The target is a DUF3862 domain-containing protein from Eubacteriaceae.

Target sequence: MTKAQYDKITNGMTYDQVKQIIGSDGSKLSESTYKDAQGNTVNVQIFYWQGNGSSDSNANITFQGNTVASKSSYGLK

Starting nanobody, numbered sequentially like the target: QVQLQESGGGLVQAGGSLRLSCAASGNTSGLYLMGWYRQAPGKEREFVAAILLSGFTFYADSVKGRFTISRDNAKNTVYLQMNSLKPEDTAVYYCASIETKYWGQGTQVTVSS

Computed backbone of the complex, before any changes:
Amino acid sequence: MTKAQYDKITNGMTYDQVKQIIGSDGSKLSESTYKDAQGNTVNVQIFYWQGNGSSDSNANITFQGNTVASKSSYGLK
Amino acid sequence: QVQLQESGGGLVQAGGSLRLSCAASGNTSGLYLMGWYRQAPGKEREFVAAILLSGFTFYADSVKGRFTISRDNAKNTVYLQMNSLKPEDTAVYYCASIETKYWGQGTQVTVSS
Repeated sequence: MTKAQYDKITNGMTYDQVKQIIGSDGSKLSESTYKDAQGNTVNVQIFYWQGNGSSDSNANITFQGNTVASKSSYGLK
Repeated sequence: QVQLQESGGGLVQAGGSLRLSCAASGNTSGLYLMGWYRQAPGKEREFVAAILLSGFTFYADSVKGRFTISRDNAKNTVYLQMNSLKPEDTAVYYCASIETKYWGQGTQVTVSS
């Protein structure tokens, strides 16, 4: 993943939209569920992508309810 | 194929420490992103920590500041140093090669009050 690709990712995007921007699948770090205030089950997934910088470069993206809720990166170029 | 074997689990009092080890054998090329997961009875398996081949680390919020993941690439071994243990840390701890989806057999950690 490049910095330009990372910067295009916004809250509310689906996994498939993110994959289309990046051009590859991520690696799932975790998957869990919780109950919201209405009692609905919400799925939470965290995916990892290797970055295009040094070997430490990476990004991770958290999906809640199948859409992007947050993102974090290190060392992207 | 890769085989992962955890060790170092046991019974410890709350506030105590344990160090888990995960030895990798077989074709150890490509063990880039290694991690620890845990599963308590009746709960889903949850992410604990991960480490890149370079030493870059990731932690679940619930363990930040208490747990430290490290690796010795010459020994193909990953460690989890667990400090300030709490009863809620009681679980079977699994080592994983995250990108290739290999899993260890698990090691039991029990934290008594």

Nothing here comes from an assay; every structure and every effect on binding is a model's prediction.

## Mutant 1

Does F to Y at position 58 of the binder strengthen, weaken or preserve binding?

Prediction: It roughly preserves it. The substitution adds a hydroxyl to a CDR2 ring, but neither version docks convincingly, so there are no contacts to compare. The starting design remains the current lead.

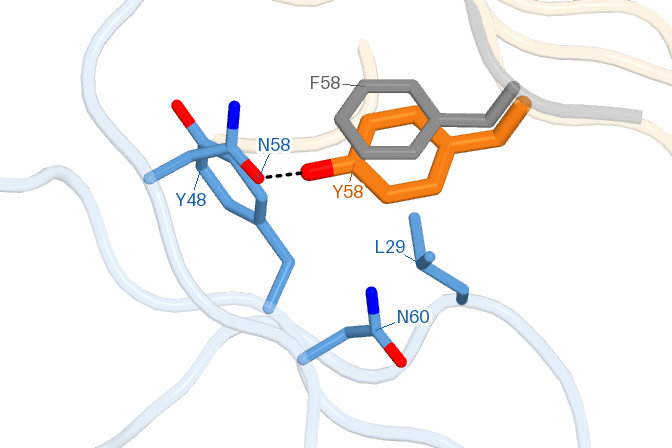
F to Y at position 58 near target L29, Y48, N58 and N60, with the old side chain gray, the new one orange and target residues blue. The close-ups each come from a single predicted structure, whose polar contacts are dashed; the text counts only contacts that most of the models share.

## Mutant 2

What happens to binding with S to N at position 54?

Prediction: It likely goes down. An amide replaces a small hydroxyl group in CDR2. The binder's placement stays uncertain, leaving the loss unexplained, and the substitution is dropped.

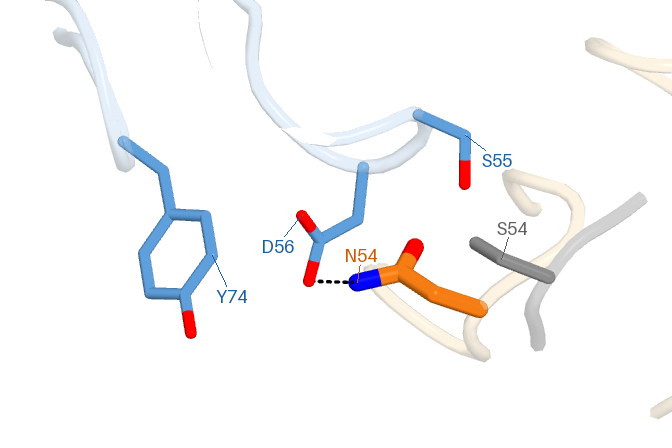
S to N at position 54, with target S55, D56 and Y74.

## Mutant 3

Any binding benefit from I to F at position 98 with E to I at position 99?

Prediction: None, the pair is a liability. CDR3 gains a ring and loses a charge without finding a reliable fit. Neither substitution can be blamed individually, and neither is kept.

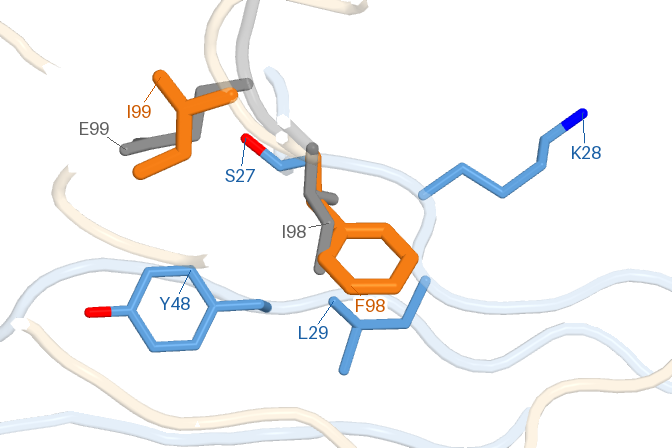
I to F at position 98 and E to I at position 99, with target S27, K28, L29 and Y48.

## Mutant 4

Is Y to F at position 32 with L to D at position 33 an upgrade?

Prediction: No, a downgrade. CDR1 loses a hydroxyl and trades a hydrophobic side chain for an acid. With docking still unresolved, no contact accounts for the decline. The current lead stands.

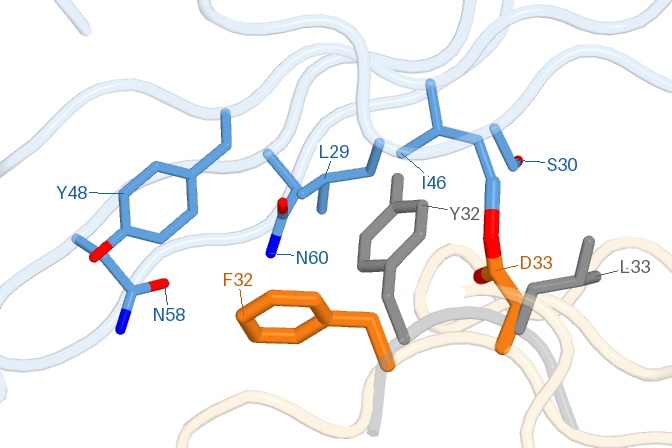
Y to F at position 32 and L to D at position 33, the old binder overlaid on the new pose, with target L29, Y48 and N60.

## Mutant 5

Does L to F at position 33 with E to S at position 99 strengthen, weaken or preserve binding?

Prediction: It weakens it. CDR1 gains bulk while CDR3 loses an acid, but the modelled complex is too uncertain to reveal a cause. Both substitutions are discarded.

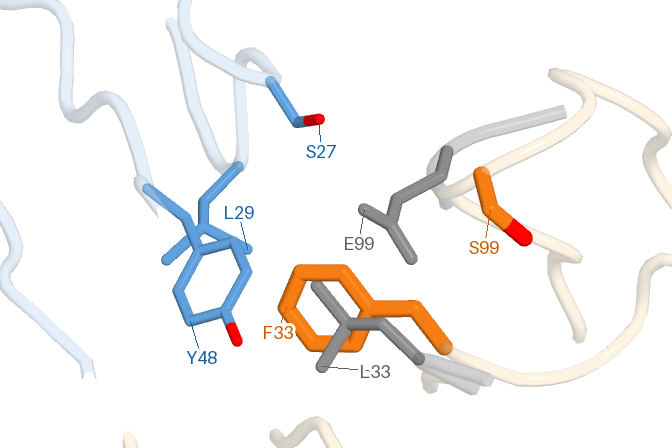
L to F at position 33 and E to S at position 99, with target S27, L29 and Y48.

## Mutant 6

What happens to binding with F to D at position 56 and F to Y at position 58?

Prediction: It likely goes down, and the pair is dropped. There are still no dependable contacts. Since Y58 alone changes little, suspicion falls on replacing the ring at binder position 56 with an acid.

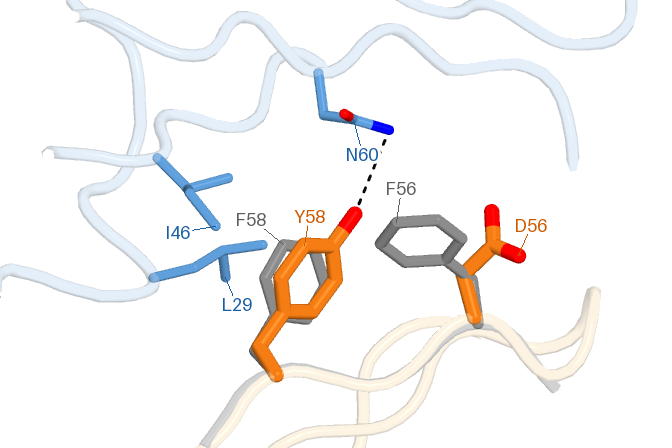
F to D at position 56 and F to Y at position 58, the old binder overlaid on the new pose, with target L29, I46 and N60.

## Mutant 7

Any binding benefit from S to E at position 54 with F to I at position 58?

Prediction: Yes, a large one, and a defined interface appears. Binder E54 hydrogen-bonds to target S55 and lies against target D56, forming a backbone hydrogen bond with it despite their like charges. Binder I58 makes hydrophobic contact with target L29. This mutant becomes the current lead, though the credit cannot yet be divided.

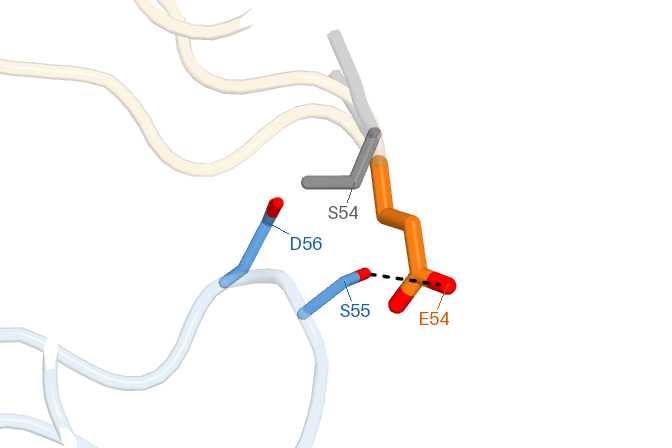
S to E at position 54, with target S55 and D56.

## Mutant 8

Is reverting E to S at position 54 an upgrade?

Prediction: No, a steep downgrade. The contacts with target S55 and D56 vanish as the docking becomes uncertain again. I58 alone is therefore insufficient, and E54 stays. Its longer side chain may help seat CDR2 on this target loop.

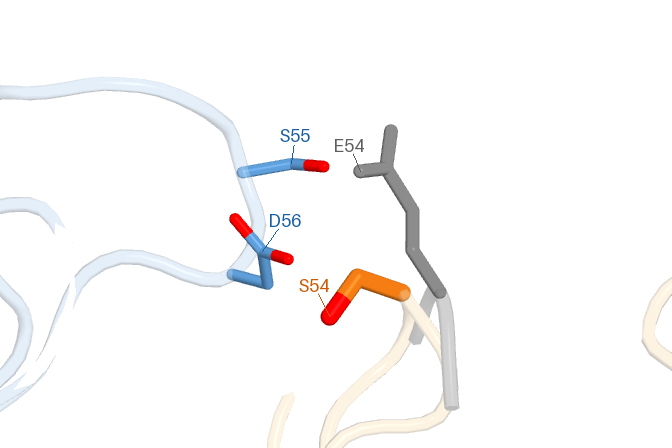
E to S at position 54, with target S55 and D56.

## Mutant 9

Does E to N at position 54 with F to H at position 56 strengthen, weaken or preserve binding?

Prediction: It weakens it greatly. In the current lead, E54 engages the target loop, while binder F56 forms a backbone hydrogen bond to target D56 and rests against D56 and Y74. The shorter amide and more polar ring leave no trustworthy interface. Either could be responsible, and both are rejected.

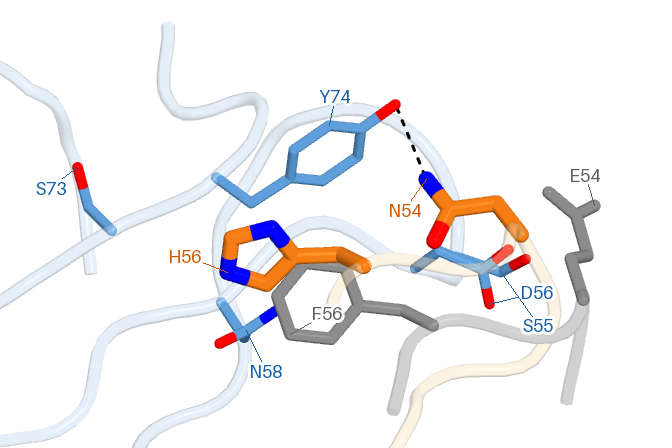
E to N at position 54 and F to H at position 56, with target S55, D56, N58 and Y74.

## Mutant 10

What happens to binding with Y to R at position 32?

Prediction: It likely goes up. In CDR1, Y32 only grazes target Q50, whereas R32 lies against it and forms a hydrogen bond. Arginine's reach and hydrogen-bond donors plausibly suit the glutamine amide. R32 joins the current lead.

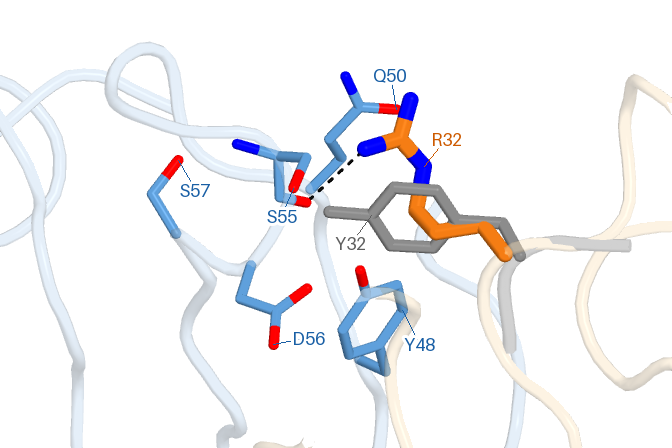
Y to R at position 32, with target Y48, Q50 and D56.

## Mutant 11

Any binding benefit from L to R at position 53 with E to S at position 54?

Prediction: None, the pair is a serious liability. S54 still touches and hydrogen-bonds to target D56, but R53 finds no stable partner, and binder positions 53 through 56 all lose their backbone hydrogen bonds to D56. A new bond from binder R32 to target Y48 does not compensate. Serine is already costly in mutant 8, so arginine's share is unclear. Neither is kept.

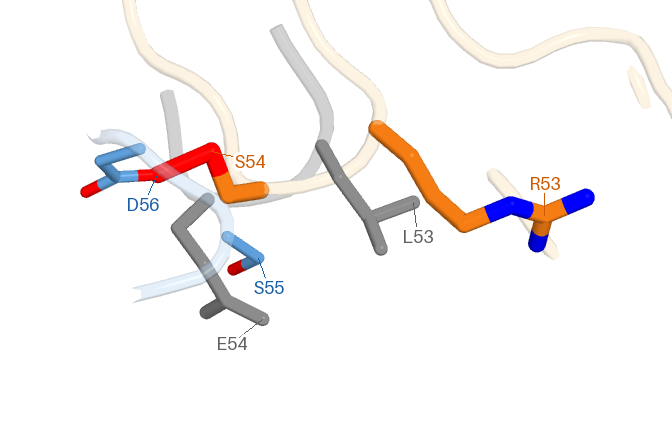
L to R at position 53 and E to S at position 54, with target S55 and D56.

## Mutant 12

Is I to E at position 98 an upgrade?

Prediction: No, a major downgrade. In CDR3, I98 sits against target L29; with E98, the binder has no clear placement. A carboxylate is probably hard to accommodate beside that hydrophobic side chain. I98 stays.

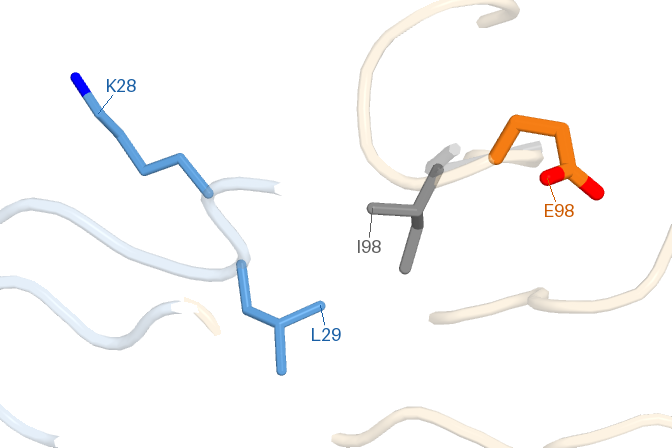
I to E at position 98, with target K28 and L29.

## Mutant 13

Does F to L at position 56 strengthen, weaken or preserve binding?

Prediction: It weakens it. Leucine keeps the backbone hydrogen bond to target D56 and the packing against D56 and Y74, but loses target N58, as does binder L52. The broader phenyl ring seems to fill this space better and is retained.

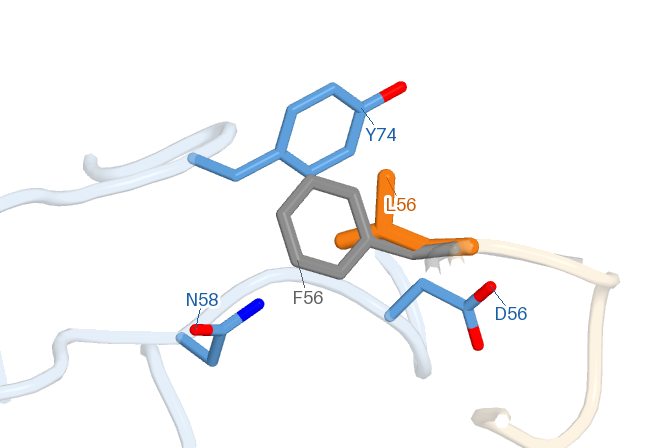
F to L at position 56, with target D56, N58 and Y74.

## Mutant 14

What happens to binding with I to V at position 58?

Prediction: It likely falls sharply. One carbon shorter, valine only brushes target L29, where isoleucine fits snugly, suggesting too little reach. Binder R32 gains a hydrogen bond to target Y48, but that is not enough. The current lead keeps I58.

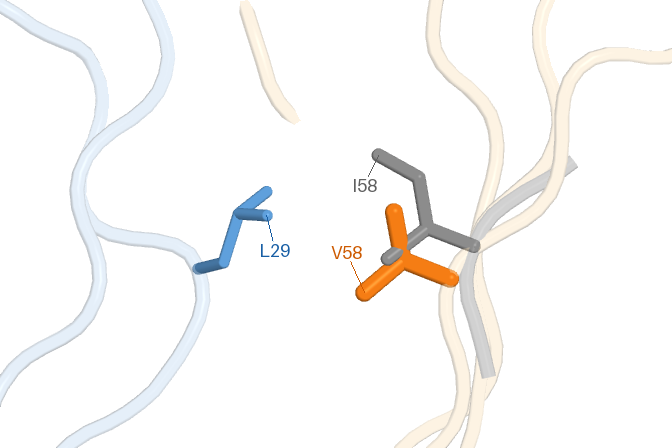
I to V at position 58, with target L29.

## Mutant 15

Any binding benefit from I to M at position 58?

Prediction: No real benefit, no real harm. Methionine exchanges firm contact with target L29 for glancing contacts with L29 and N60. Its length may make up for the looser fit, though these contacts do not fully explain its advantage over valine. I58 stays.

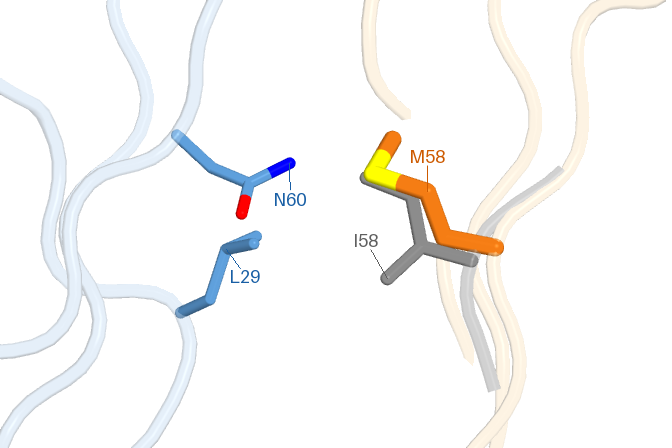
I to M at position 58, with target L29 and N60.

## Mutant 16

Is I to F at position 58 an upgrade?

Prediction: Yes, an upgrade. Phenylalanine keeps the contact with target L29 and also reaches target Y48, probably because its ring spans more hydrophobic surface. The starting residue thus returns, now alongside E54 and R32, in the new current lead.

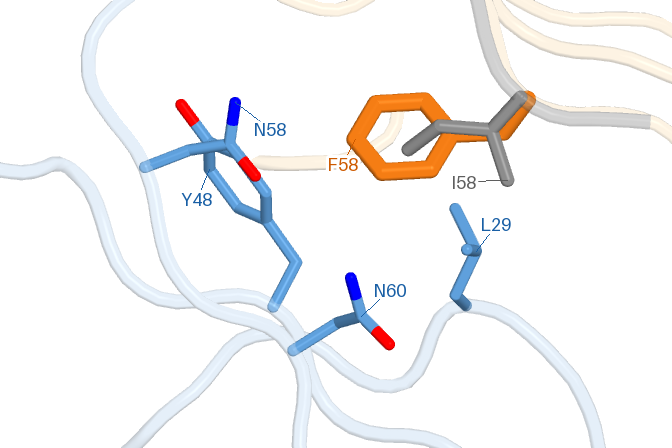
I to F at position 58, with target L29, Y48, N58 and N60.

## What this target wants

Mutant 16 is the best design overall, with a confidently modelled interface and far stronger predicted binding than the start. Its only net substitutions are Y to R at position 32 and S to E at position 54.

Final sequence: QVQLQESGGGLVQAGGSLRLSCAASGNTSGLRLMGWYRQAPGKEREFVAAILLEGFTFYADSVKGRFTISRDNAKNTVYLQMNSLKPEDTAVYYCASIETKYWGQGTQVTVSS

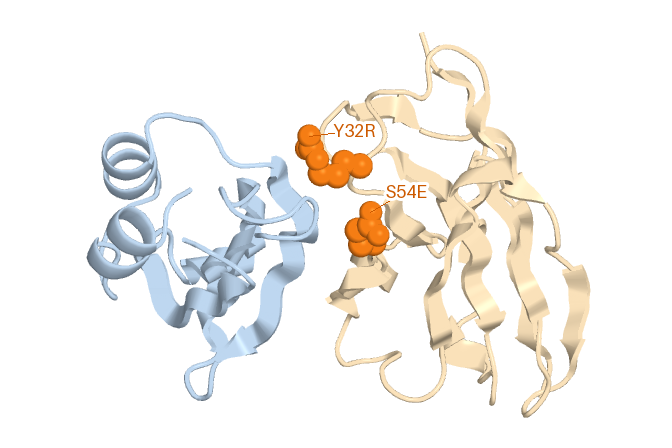
The final complex, target pale blue and binder pale orange, with side chains that differ from the start as orange spheres.

The predictions favor a CDR2 whose positions 53 through 56 form backbone hydrogen bonds to D56 in the target's loop. Glutamate is preferred at binder position 54, although its side-chain bond to target S55 does not persist, so the reason remains uncertain. Position 56 favors phenylalanine, beside target D56 and Y74.

On the target's strands, the predictions favor a large hydrophobic residue at binder position 58, with phenylalanine bridging L29 and Y48, and arginine at position 32 to hydrogen-bond with Q50. Binder L33, L52 and E99 also contact target Y48. From the framework, Y37 hydrogen-bonds to the backbone of target L29, and F47 covers L29 and S30. None of these five is tested alone.

The predictions argue against serine or asparagine at binder position 54, leucine at 56, valine at 58 and glutamate in place of the hydrophobic I98.